# Redesigning a helical minibinder against a pRiA4b Orf3-like domain

Target, a plasmid pRiA4b Orf3-like domain-containing protein from the FCB group: MDRQIYQIQVALKNFKPKIWRRILVPSNLLLSDFHKIIQTSMGWTNSHLHQFIKDQTYYTVRMKDDDMWEDMNSVDYKKMKIFDLLSVEKGKIIYEYDFGDGWEHEIILEKILPVDKKLKYPICLAGKMNCPPEDCGGVWGYAEMIEILKQPKHKEYENIIEWLGDELDPEYFDKEEVNEYLQTKDYGCISLF

Starting binder, 63 residues: MTEEEIEERIDEIEELARELHEELEEFAEENGTDSEEYFKAKRKVSGAIRKLLKEYHALLRLL

Folding the sequences together gives this model.
């Protein structure tokens, strides 16, 4: 299949205001590369398991002795490419990261574009809102944390600041920063597994 | 820093992050994943990994 460029929106589900990114990716990249690009584009640290979900089928990286093979709804995605899951404009899949905190992302194929030889893909075109920190307790844990950070005298305030190591601005997003990382080794994604 | 020194630190960060993840997995085997002790350990490890990633990105920019 000839290489095309996909304009894709990745958006965190079940949280307001919407946390999202818009990216350009070659359609023939492996899903493992797509995973790394999503991680860096959102601001995740790749410290948890992930999967793609389409039409009740789960696409994961499988261990050879994993009993999940018995659940006929799961597929090892090791050799699959983006165009295997997203092939028509307005097509949608789910990207789930961290099965405990349950960070679900809706992924929408917005446009199919020809390759522009002047551009170096992948590219983040736009985004809004900061990525929640891993292990903050999912979307409602994040909402609670944001409210505590507005109350400097809250009993957990100092512990949260120390844990974050920095101030958290829920609205922070820097497209230029993301694009700089995307052009580095493994799309700026650290390998923990 | 030379390119070699930068690459060595990058490798060290990857190893440190992997070790933190492995320690958390060992903690999960001892305490289970539904315990308060595990959630505290998980949060501590993720905070440390987030700080390592910041350094990792800074070093990658130098290459």
């Amino acid at each position: 299949m000839d290489r095309q460029i996909y304009q894709i929106q990745v958006a965190l589900k079940n949280f307001k205001p919407k946390i999202w990114r818009r990216i350009l990716v070659p359609s023939n990249l492996l899903l493992s590369d797509f995973h790394k690009i999503i991680q860096t584009s959102m601001g995740w640290t790749n410290s948890h398991l992930h999967q793609f979900i389409k039409d009740q089928t789960y696409y994961t990286v499988r261990m050879k002795d994993d009993d999940m093979w018995e659940d006929m709804n799961s597929v090892d995605y090791k050799k699959m490419k983006i165009f295997d899951l997203l092939s028509v404009e307005k097509g949608k899949i789910i990207y789930e990261y961290d099965f405990g905190d349950g960070w679900e992302h809706e992924i929408i194929l917005e446009k199919i574009l020809p390759v522009d030889k002047k551009l170096k893909y992948p590219i983040c075109l736009a985004g809004k809102m900061n990525c929640p920190p891993e292990d903050c307790g999912g979307v409602w844990g994040y909402a609670e944390m944001i409210e505590i950070l507005k109350q400097p005298k809250h009993k957990e305030y100092e512990n949260i600041i120390e844990w974050l190591g920095d101030e958290l601005d829920p609205e922070y997003f820097d497209k230029e920063e993301v694009n700089e990382y995307l052009q580095t080794k493994d799309y700026g994604c650290i390998s923990l597994f | 820093m030379t390119e070699e020194e930068i690459e060595e630190r990058i490798d060290e960060i990857e190893e440190l992050a992997r070790e933190l993840h492995e320690e958390l997995e060992e903690f999960a085997e001892e305490n289970g994943t539904d315990s308060e002790e595990y959630f505290k350990a998980k949060r501590k490890v993720s905070g440390a990994i987030r700080k390592l990633l910041k350094e990792y990105h800074a070093l990658l920019r130098l290459l």

The site combined target loops around Thr45, Asp135 and Gly188 to Phe193 with helical stretches bearing Trp163 and Tyr181. The binder met it mainly through helix 2, with additional contacts from helix 1.

All structures and shifts in binding were computed rather than measured. Each step applied its changes together to the template, the best design up to that point. Residues belong to the binder unless assigned to the target.

## 1. Arg43 to Gln, Tyr56 to Asn

This variant's predicted affinity was lower than the template's. Both positions lay on helix 2. Gln43 kept the hydrogen bonds to target Asp135 and Trp163 but no longer packed against the tryptophan. Asn56 still touched target Ile190, though a small amide is a poorer partner for it than an aromatic ring. Lys54 also lost its salt bridge to target Asp166. Reduced packing may have explained the loss, and the template stayed.

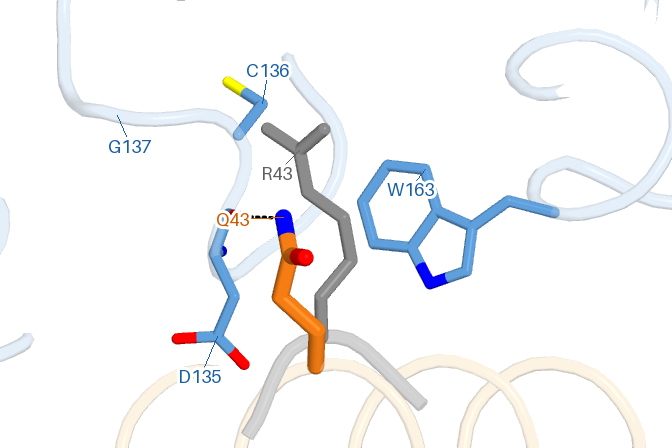
Arg43 to Gln near target Asp135 and Trp163, with the old side chain gray, the new one orange and target residues blue. In every panel, a dashed line is a polar contact in that particular model; a bond that most other predictions lack is treated as absent in the text.

## 2. Glu8 to Ala, Glu15 to Ala, Gly47 to Ala

With these changes, the binder was expected to bind about equally well. Positions 8 and 15 on helix 1 had no lasting contact with the target before or after. On helix 2, Ala47 only grazed target Trp163, as glycine had. Alanine generally suits a helix, but it added no contact here, and the changes were dropped.

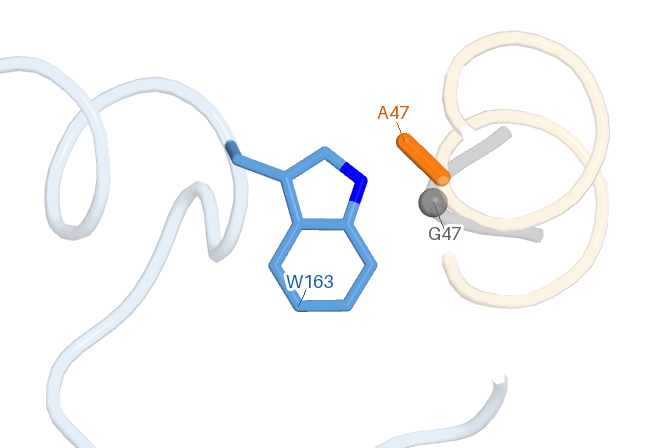
Gly47 to Ala beside target Trp163.

## 3. Ile13 to Val, Lys44 to Leu, Tyr56 to Phe

Taking on these changes made little difference to predicted binding. Position 13 on helix 1 stayed at the fringe of target Ile190, and position 44 on helix 2 made no regular contact. Phe56 extended its packing from target Ile190 to Gly188 and Cys189, suggesting that the tyrosine hydroxyl was dispensable. Glu14 traded a salt bridge with target Lys185 for a hydrogen bond to the target's Ser191 backbone. The template was retained.

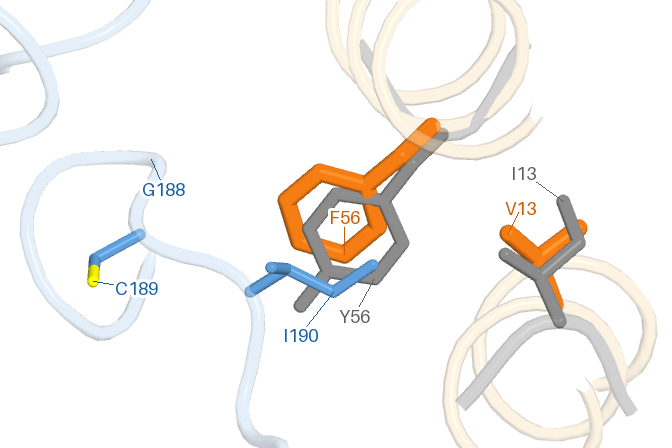
Tyr56 to Phe and Ile13 to Val, with target Gly188, Cys189 and Ile190.

## 4. Arg18 to Gln, Leu53 to Val

This pair was favorable for predicted binding. On helix 1, Gln18 preserved the packing against target Leu192 and added a hydrogen bond to the backbone of target Ser191. On helix 2, the shorter Val53 kept its contact with target Thr45 but gave up target Ile190. The new bond may have helped, or the smaller residue may have let the helix settle more comfortably. The variant became the template.

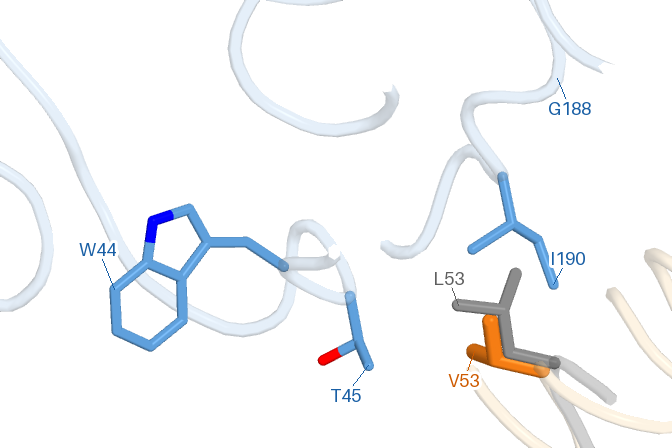
Leu53 to Val among target Trp44, Thr45, Gly188 and Ile190.

## 5. Gln18 to Arg, His21 to Tyr, Lys51 to Tyr

This variant was modelled to bind worse. The restored Arg18 kept both of glutamine's contacts, so the bond to target Ser191 did not require glutamine. Tyr21, on helix 1, packed against target Ser47 and Leu192, whereas histidine had rested on target Phe193. Tyr51, on helix 2, lost lysine's faint contact with target Glu162 and Gly165. Ile49 also came away from target Ser47 and Leu192, perhaps displaced by the larger ring at 21. None of this was kept.

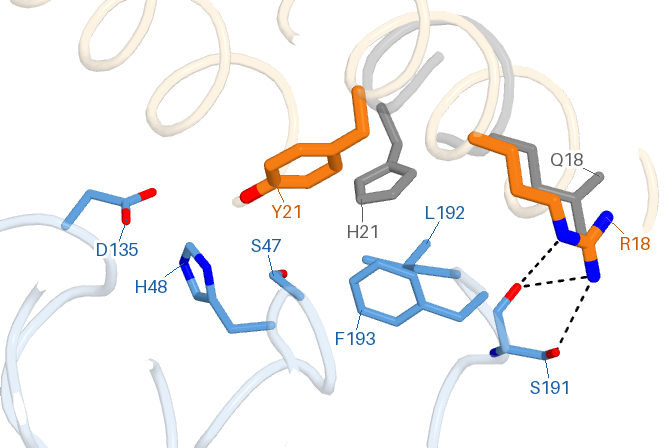
His21 to Tyr and Gln18 to Arg, with target Ser47, Leu192 and Phe193 among the neighbors.

## 6. Gly47 to Trp, His57 to Asn

The binder with these changes was a far weaker predicted hit than the template. No reliable bound arrangement emerged, so the new contacts could not be read. Gly47 had lain close to target Trp163, where a bulky indole might not fit. His57, farther along helix 2, had packed on target Tyr181 and hydrogen-bonded to the target's Gly188 backbone, which asparagine might struggle to reproduce. Both changes were discarded.

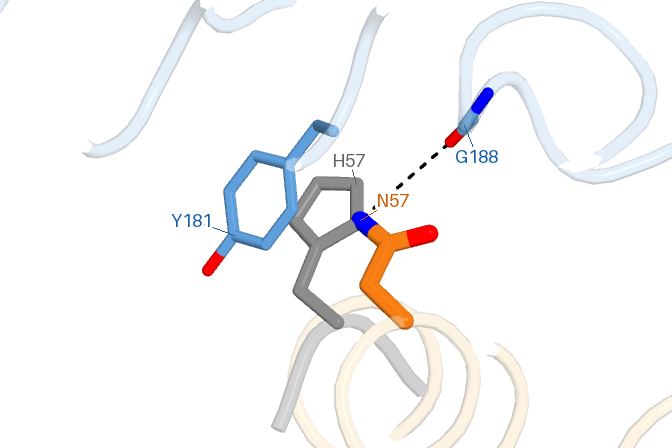
His57 to Asn, with target Tyr181 and Gly188.

## 7. Glu14 to Val, Gly47 to Ala, His57 to Arg

Computed affinity came out higher than the template's. Arg57 retained histidine's contacts with target Tyr181 and Gly188 and added a hydrogen bond to the backbone of target Trp44. Its length and multiple donors suited a span between two loops. Val14, on helix 1, packed on target Ile190 as glutamate had, but offered a nonpolar surface. Ala47 again just brushed target Trp163. Arg57 was a plausible contributor, though it was not tested alone. All three changes entered the template.

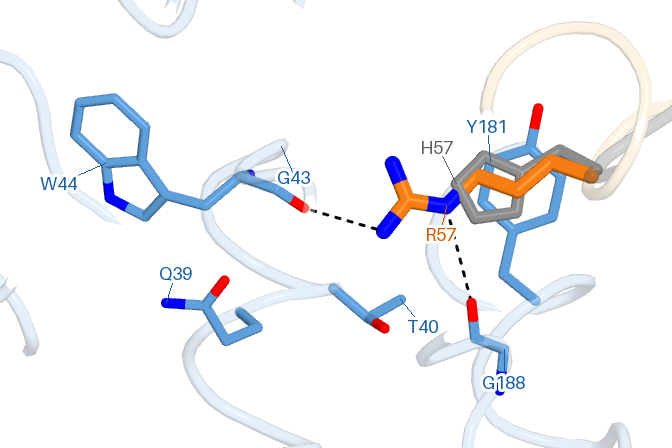
His57 to Arg, with target Thr40, Trp44, Tyr181 and Gly188 among the surrounding residues.

## 8. Val53 to Thr, Lys54 to Arg

Once these helix 2 changes were made, the binder was predicted to bind about as well as before. Threonine, close to valine in shape, maintained the packing on target Thr45. Arg54 made only a glancing contact with target Asp166, in place of lysine's salt bridge, while Arg57 gained a hydrogen bond to target Thr40. The bridge appeared expendable in this setting. The template did not change.

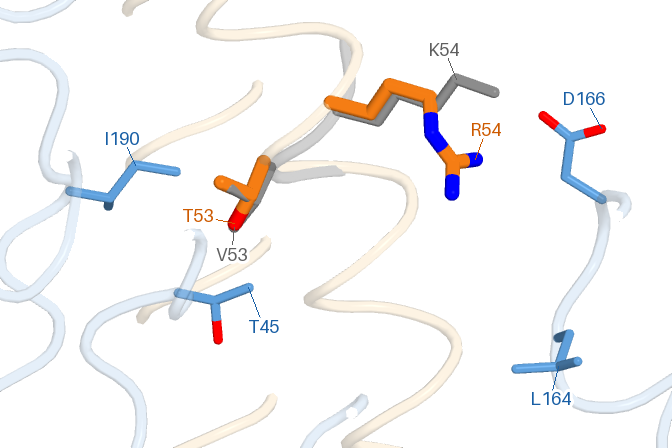
Val53 to Thr and Lys54 to Arg, with target Thr45, Leu164, Asp166 and Ile190.

## 9. Val14 to Pro, Ala17 to Leu, Arg61 to Lys

Adopting this set brought a predicted loss of binding. Pro14 still touched target Ile190, but proline lacks the amide hydrogen that helps hold a helix together. Leu17 turned a marginal contact with target Ile190 and Leu192 into full packing, while neighboring Gln18 left target Ser191 and Leu192 and bonded to the target's Phe193 backbone. Near the end of helix 2, Lys61 kept the salt bridge to target Glu177 but not the one to Glu180. Lys42 lost its bridge to target Asp135. Helix 1 may have been distorted or crowded, and the set was rejected.

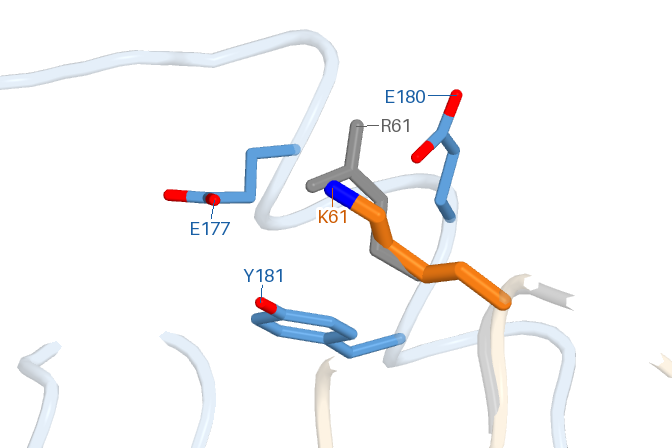
Arg61 to Lys, with target Glu177, Glu180 and Tyr181.

## 10. Arg43 to Pro, Tyr56 to Phe, Arg57 to Phe

These changes were strongly unfavorable for modelled binding. Pro43 lost the packing on target Trp163 and may have bent helix 2, since adjacent Lys42 also let go of target Asp135. Phe57 packed on target Tyr181 but had no side-chain donors for the target's Trp44 and Gly188 backbone. Phe56 remained on target Ile190 and had been tolerated in step 3, making the other two changes the likelier causes. The template stood.

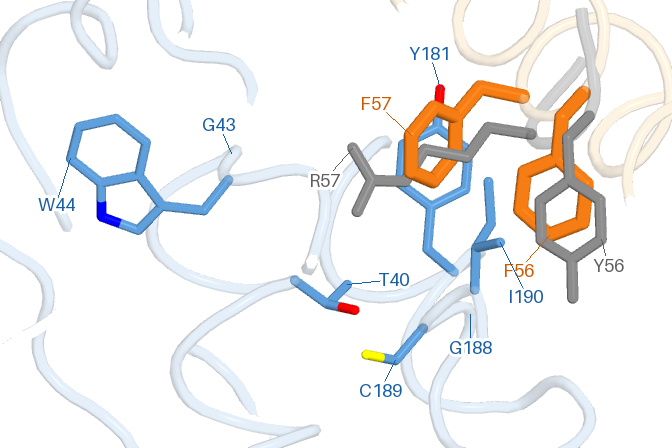
Arg57 to Phe and Tyr56 to Phe, with target Trp44, Tyr181, Gly188 and Ile190 among the neighbors.

## 11. Gln18 to Met, Ile49 to Leu, Arg61 to Met

The variant was predicted to bind about as well as the template. Met18 lost the hydrogen bond to target Ser191 but still packed on target Leu192, as did Leu49 from helix 2. Met61 gave up both salt bridges and lay against target Glu180 and Tyr181. Arg43 and Arg57 gained hydrogen bonds to target Asp135 and Thr40, respectively. Packing seemed sufficient at 18 and 61, unless those gains masked a cost. The changes were not adopted.

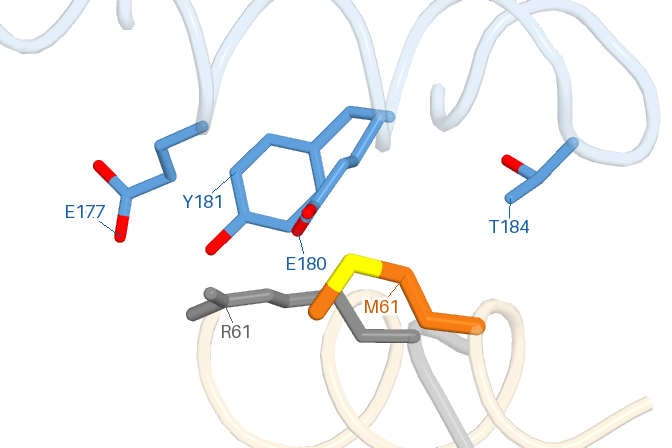
Arg61 to Met, with target Glu177, Glu180, Tyr181 and Thr184.

## 12. Ala17 to Leu, Ser46 to Lys

This binder was a much weaker hit than the template in the predictions. Ser46, on helix 2, had hydrogen-bonded to target Asp135 and the target's Glu134 backbone. Lysine formed no salt bridge with the aspartate and reached to target Ser47 and His48 instead. Leu17 again packed on target Ile190 and Leu192, and Gln18 again lost its usual contacts, while Val14 left target Ile190. Extra bulk at either position may have pushed the binder out of place. Neither change was kept.

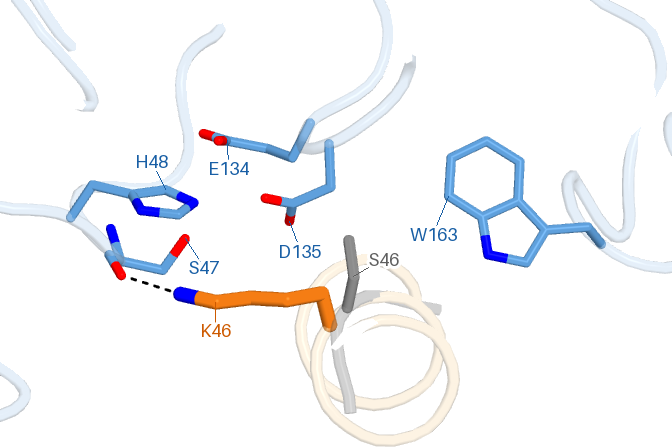
Ser46 to Lys among target Ser47, His48, Glu134, Asp135 and Trp163.

## 13. Arg50 to Ile, Leu60 to Asn

Affinity was computed to be lower than the template's. Arg50, midway along helix 2, had packed on target Trp163 and hydrogen-bonded to its backbone. Isoleucine did neither and lay against target Glu134. Near the helix end, Asn60 kept leucine's contact with target Thr184 but lost target Gly188. A branched hydrocarbon beside an acid, or a polar group replacing a packing surface, could have explained the decline. The template remained.

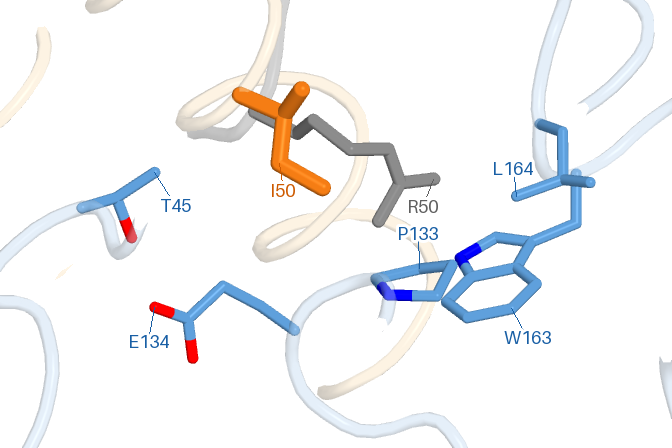
Arg50 to Ile, with target Thr45, Pro133, Glu134, Trp163 and Leu164.

## 14. His21 to Lys, Ser46 to Ala, Arg57 to Ala

With these changes in place, the binder was expected to bind far worse. Lys21 stayed on target Phe193 and added contacts with target Ser47 and Leu192, although Ile49 lost the latter. Ala46 still touched target Asp135 but lacked serine's hydrogen bonds. Ala57 touched target Tyr181 but could not bridge target Trp44 and Gly188. The echo of step 10 pointed toward position 57, without isolating it. The variant was set aside.

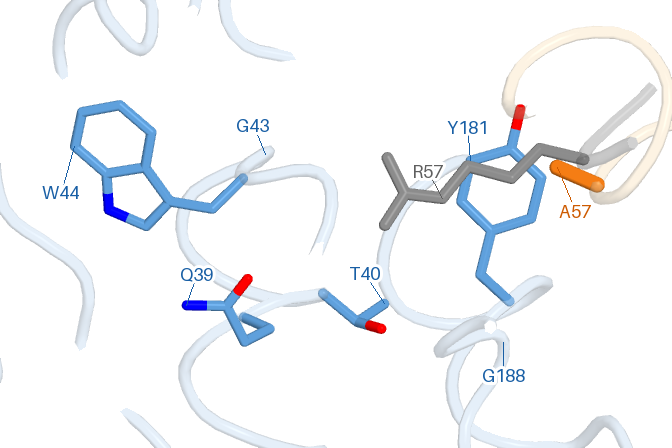
Arg57 to Ala, with target Trp44, Tyr181 and Gly188 among the residues drawn.

## 15. Arg50 to Lys, Arg61 to Tyr

Taking on this pair left predicted binding essentially unchanged. Lys50 gave up target Trp163 and only skimmed target Gly43 and Thr45. Tyr61 replaced the salt bridges with packing on target Glu180 and Thr184, and Arg57 gained a hydrogen bond to target Thr40. Losing Arg50's contacts was therefore tolerable here, so step 13 more likely reflected isoleucine itself or Asn60. The template was kept.

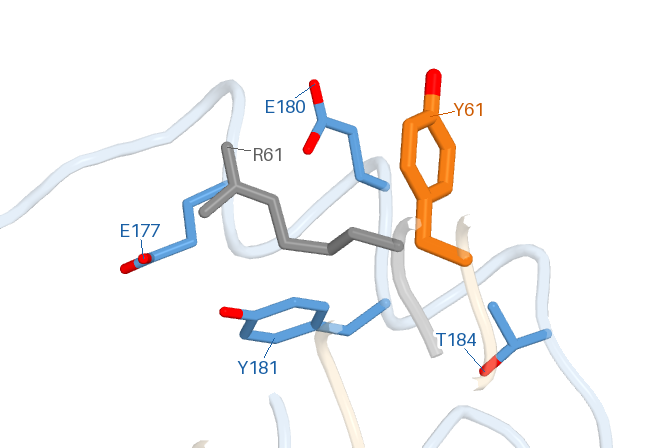
Arg61 to Tyr, with target Glu177, Glu180, Tyr181 and Thr184.

## 16. Ser46 to Gly, Arg61 to Lys

These changes were roughly neutral for predicted binding. Gly46 lost serine's hydrogen bonds and had only slight contact with target Asp135, while Lys42 gained salt bridges to target Asp98 and Asp101. Lys61 held target Glu180 and Tyr181. Small size thus seemed more important than hydrogen bonding at 46, and Lys61 looked an unlikely cause of the loss in step 9. The template was unchanged.

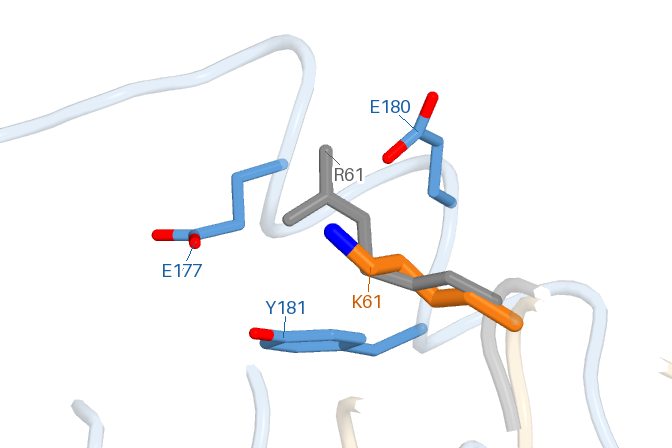
Arg61 to Lys beside target Glu177, Glu180 and Tyr181.

## The final design

The best design came from step 7 and carried Glu14 to Val, Arg18 to Gln, Gly47 to Ala, Leu53 to Val and His57 to Arg. It was predicted to bind far better than the starting binder, with a confidently modelled interface.

Final sequence: MTEEEIEERIDEIVELAQELHEELEEFAEENGTDSEEYFKAKRKVSAAIRKLVKEYRALLRLL

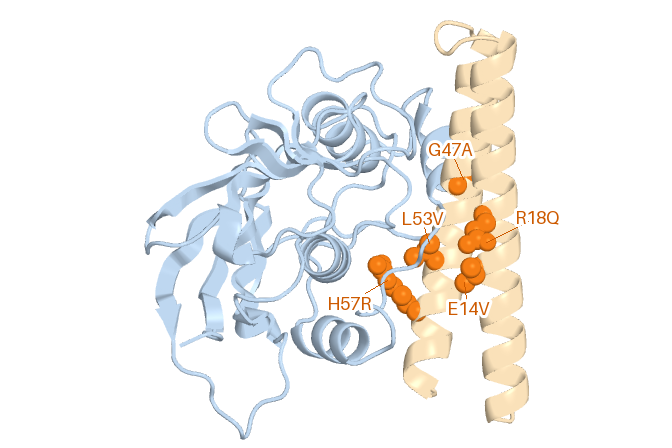
The final complex, with the target pale blue, the binder pale orange and side chains that differ from the start as orange spheres.

## What the target wants from a binder

Because changes always came in groups, preferences at single positions remained inferences. The predictions favored Arg57, linking the backbone of target Trp44 and Gly188 while packing on target Tyr181. Asn, Phe and Ala there each appeared in a large predicted loss.

Elsewhere on helix 2, they favored Arg43 against target Trp163, Lys42 near target Asp135, small residues at 46 and 47, and Arg or Lys at 50. Val or Thr at 53 suited target Thr45, an aromatic ring at 56 suited target Ile190, and Leu60 covered target Thr184 and Gly188. The target's Ile190 to Phe193 stretch was met by Val14, a small Ala17, Gln or Met at 18, His21, and Ile or Leu at 49. The salt bridges at 54 and 61 appeared negotiable.

The predictions argued against proline within either helix, bulky residues at 17, 46 or 47, asparagine at the packing positions 56 and 60, and any replacement at 57 unable to span the two target loops.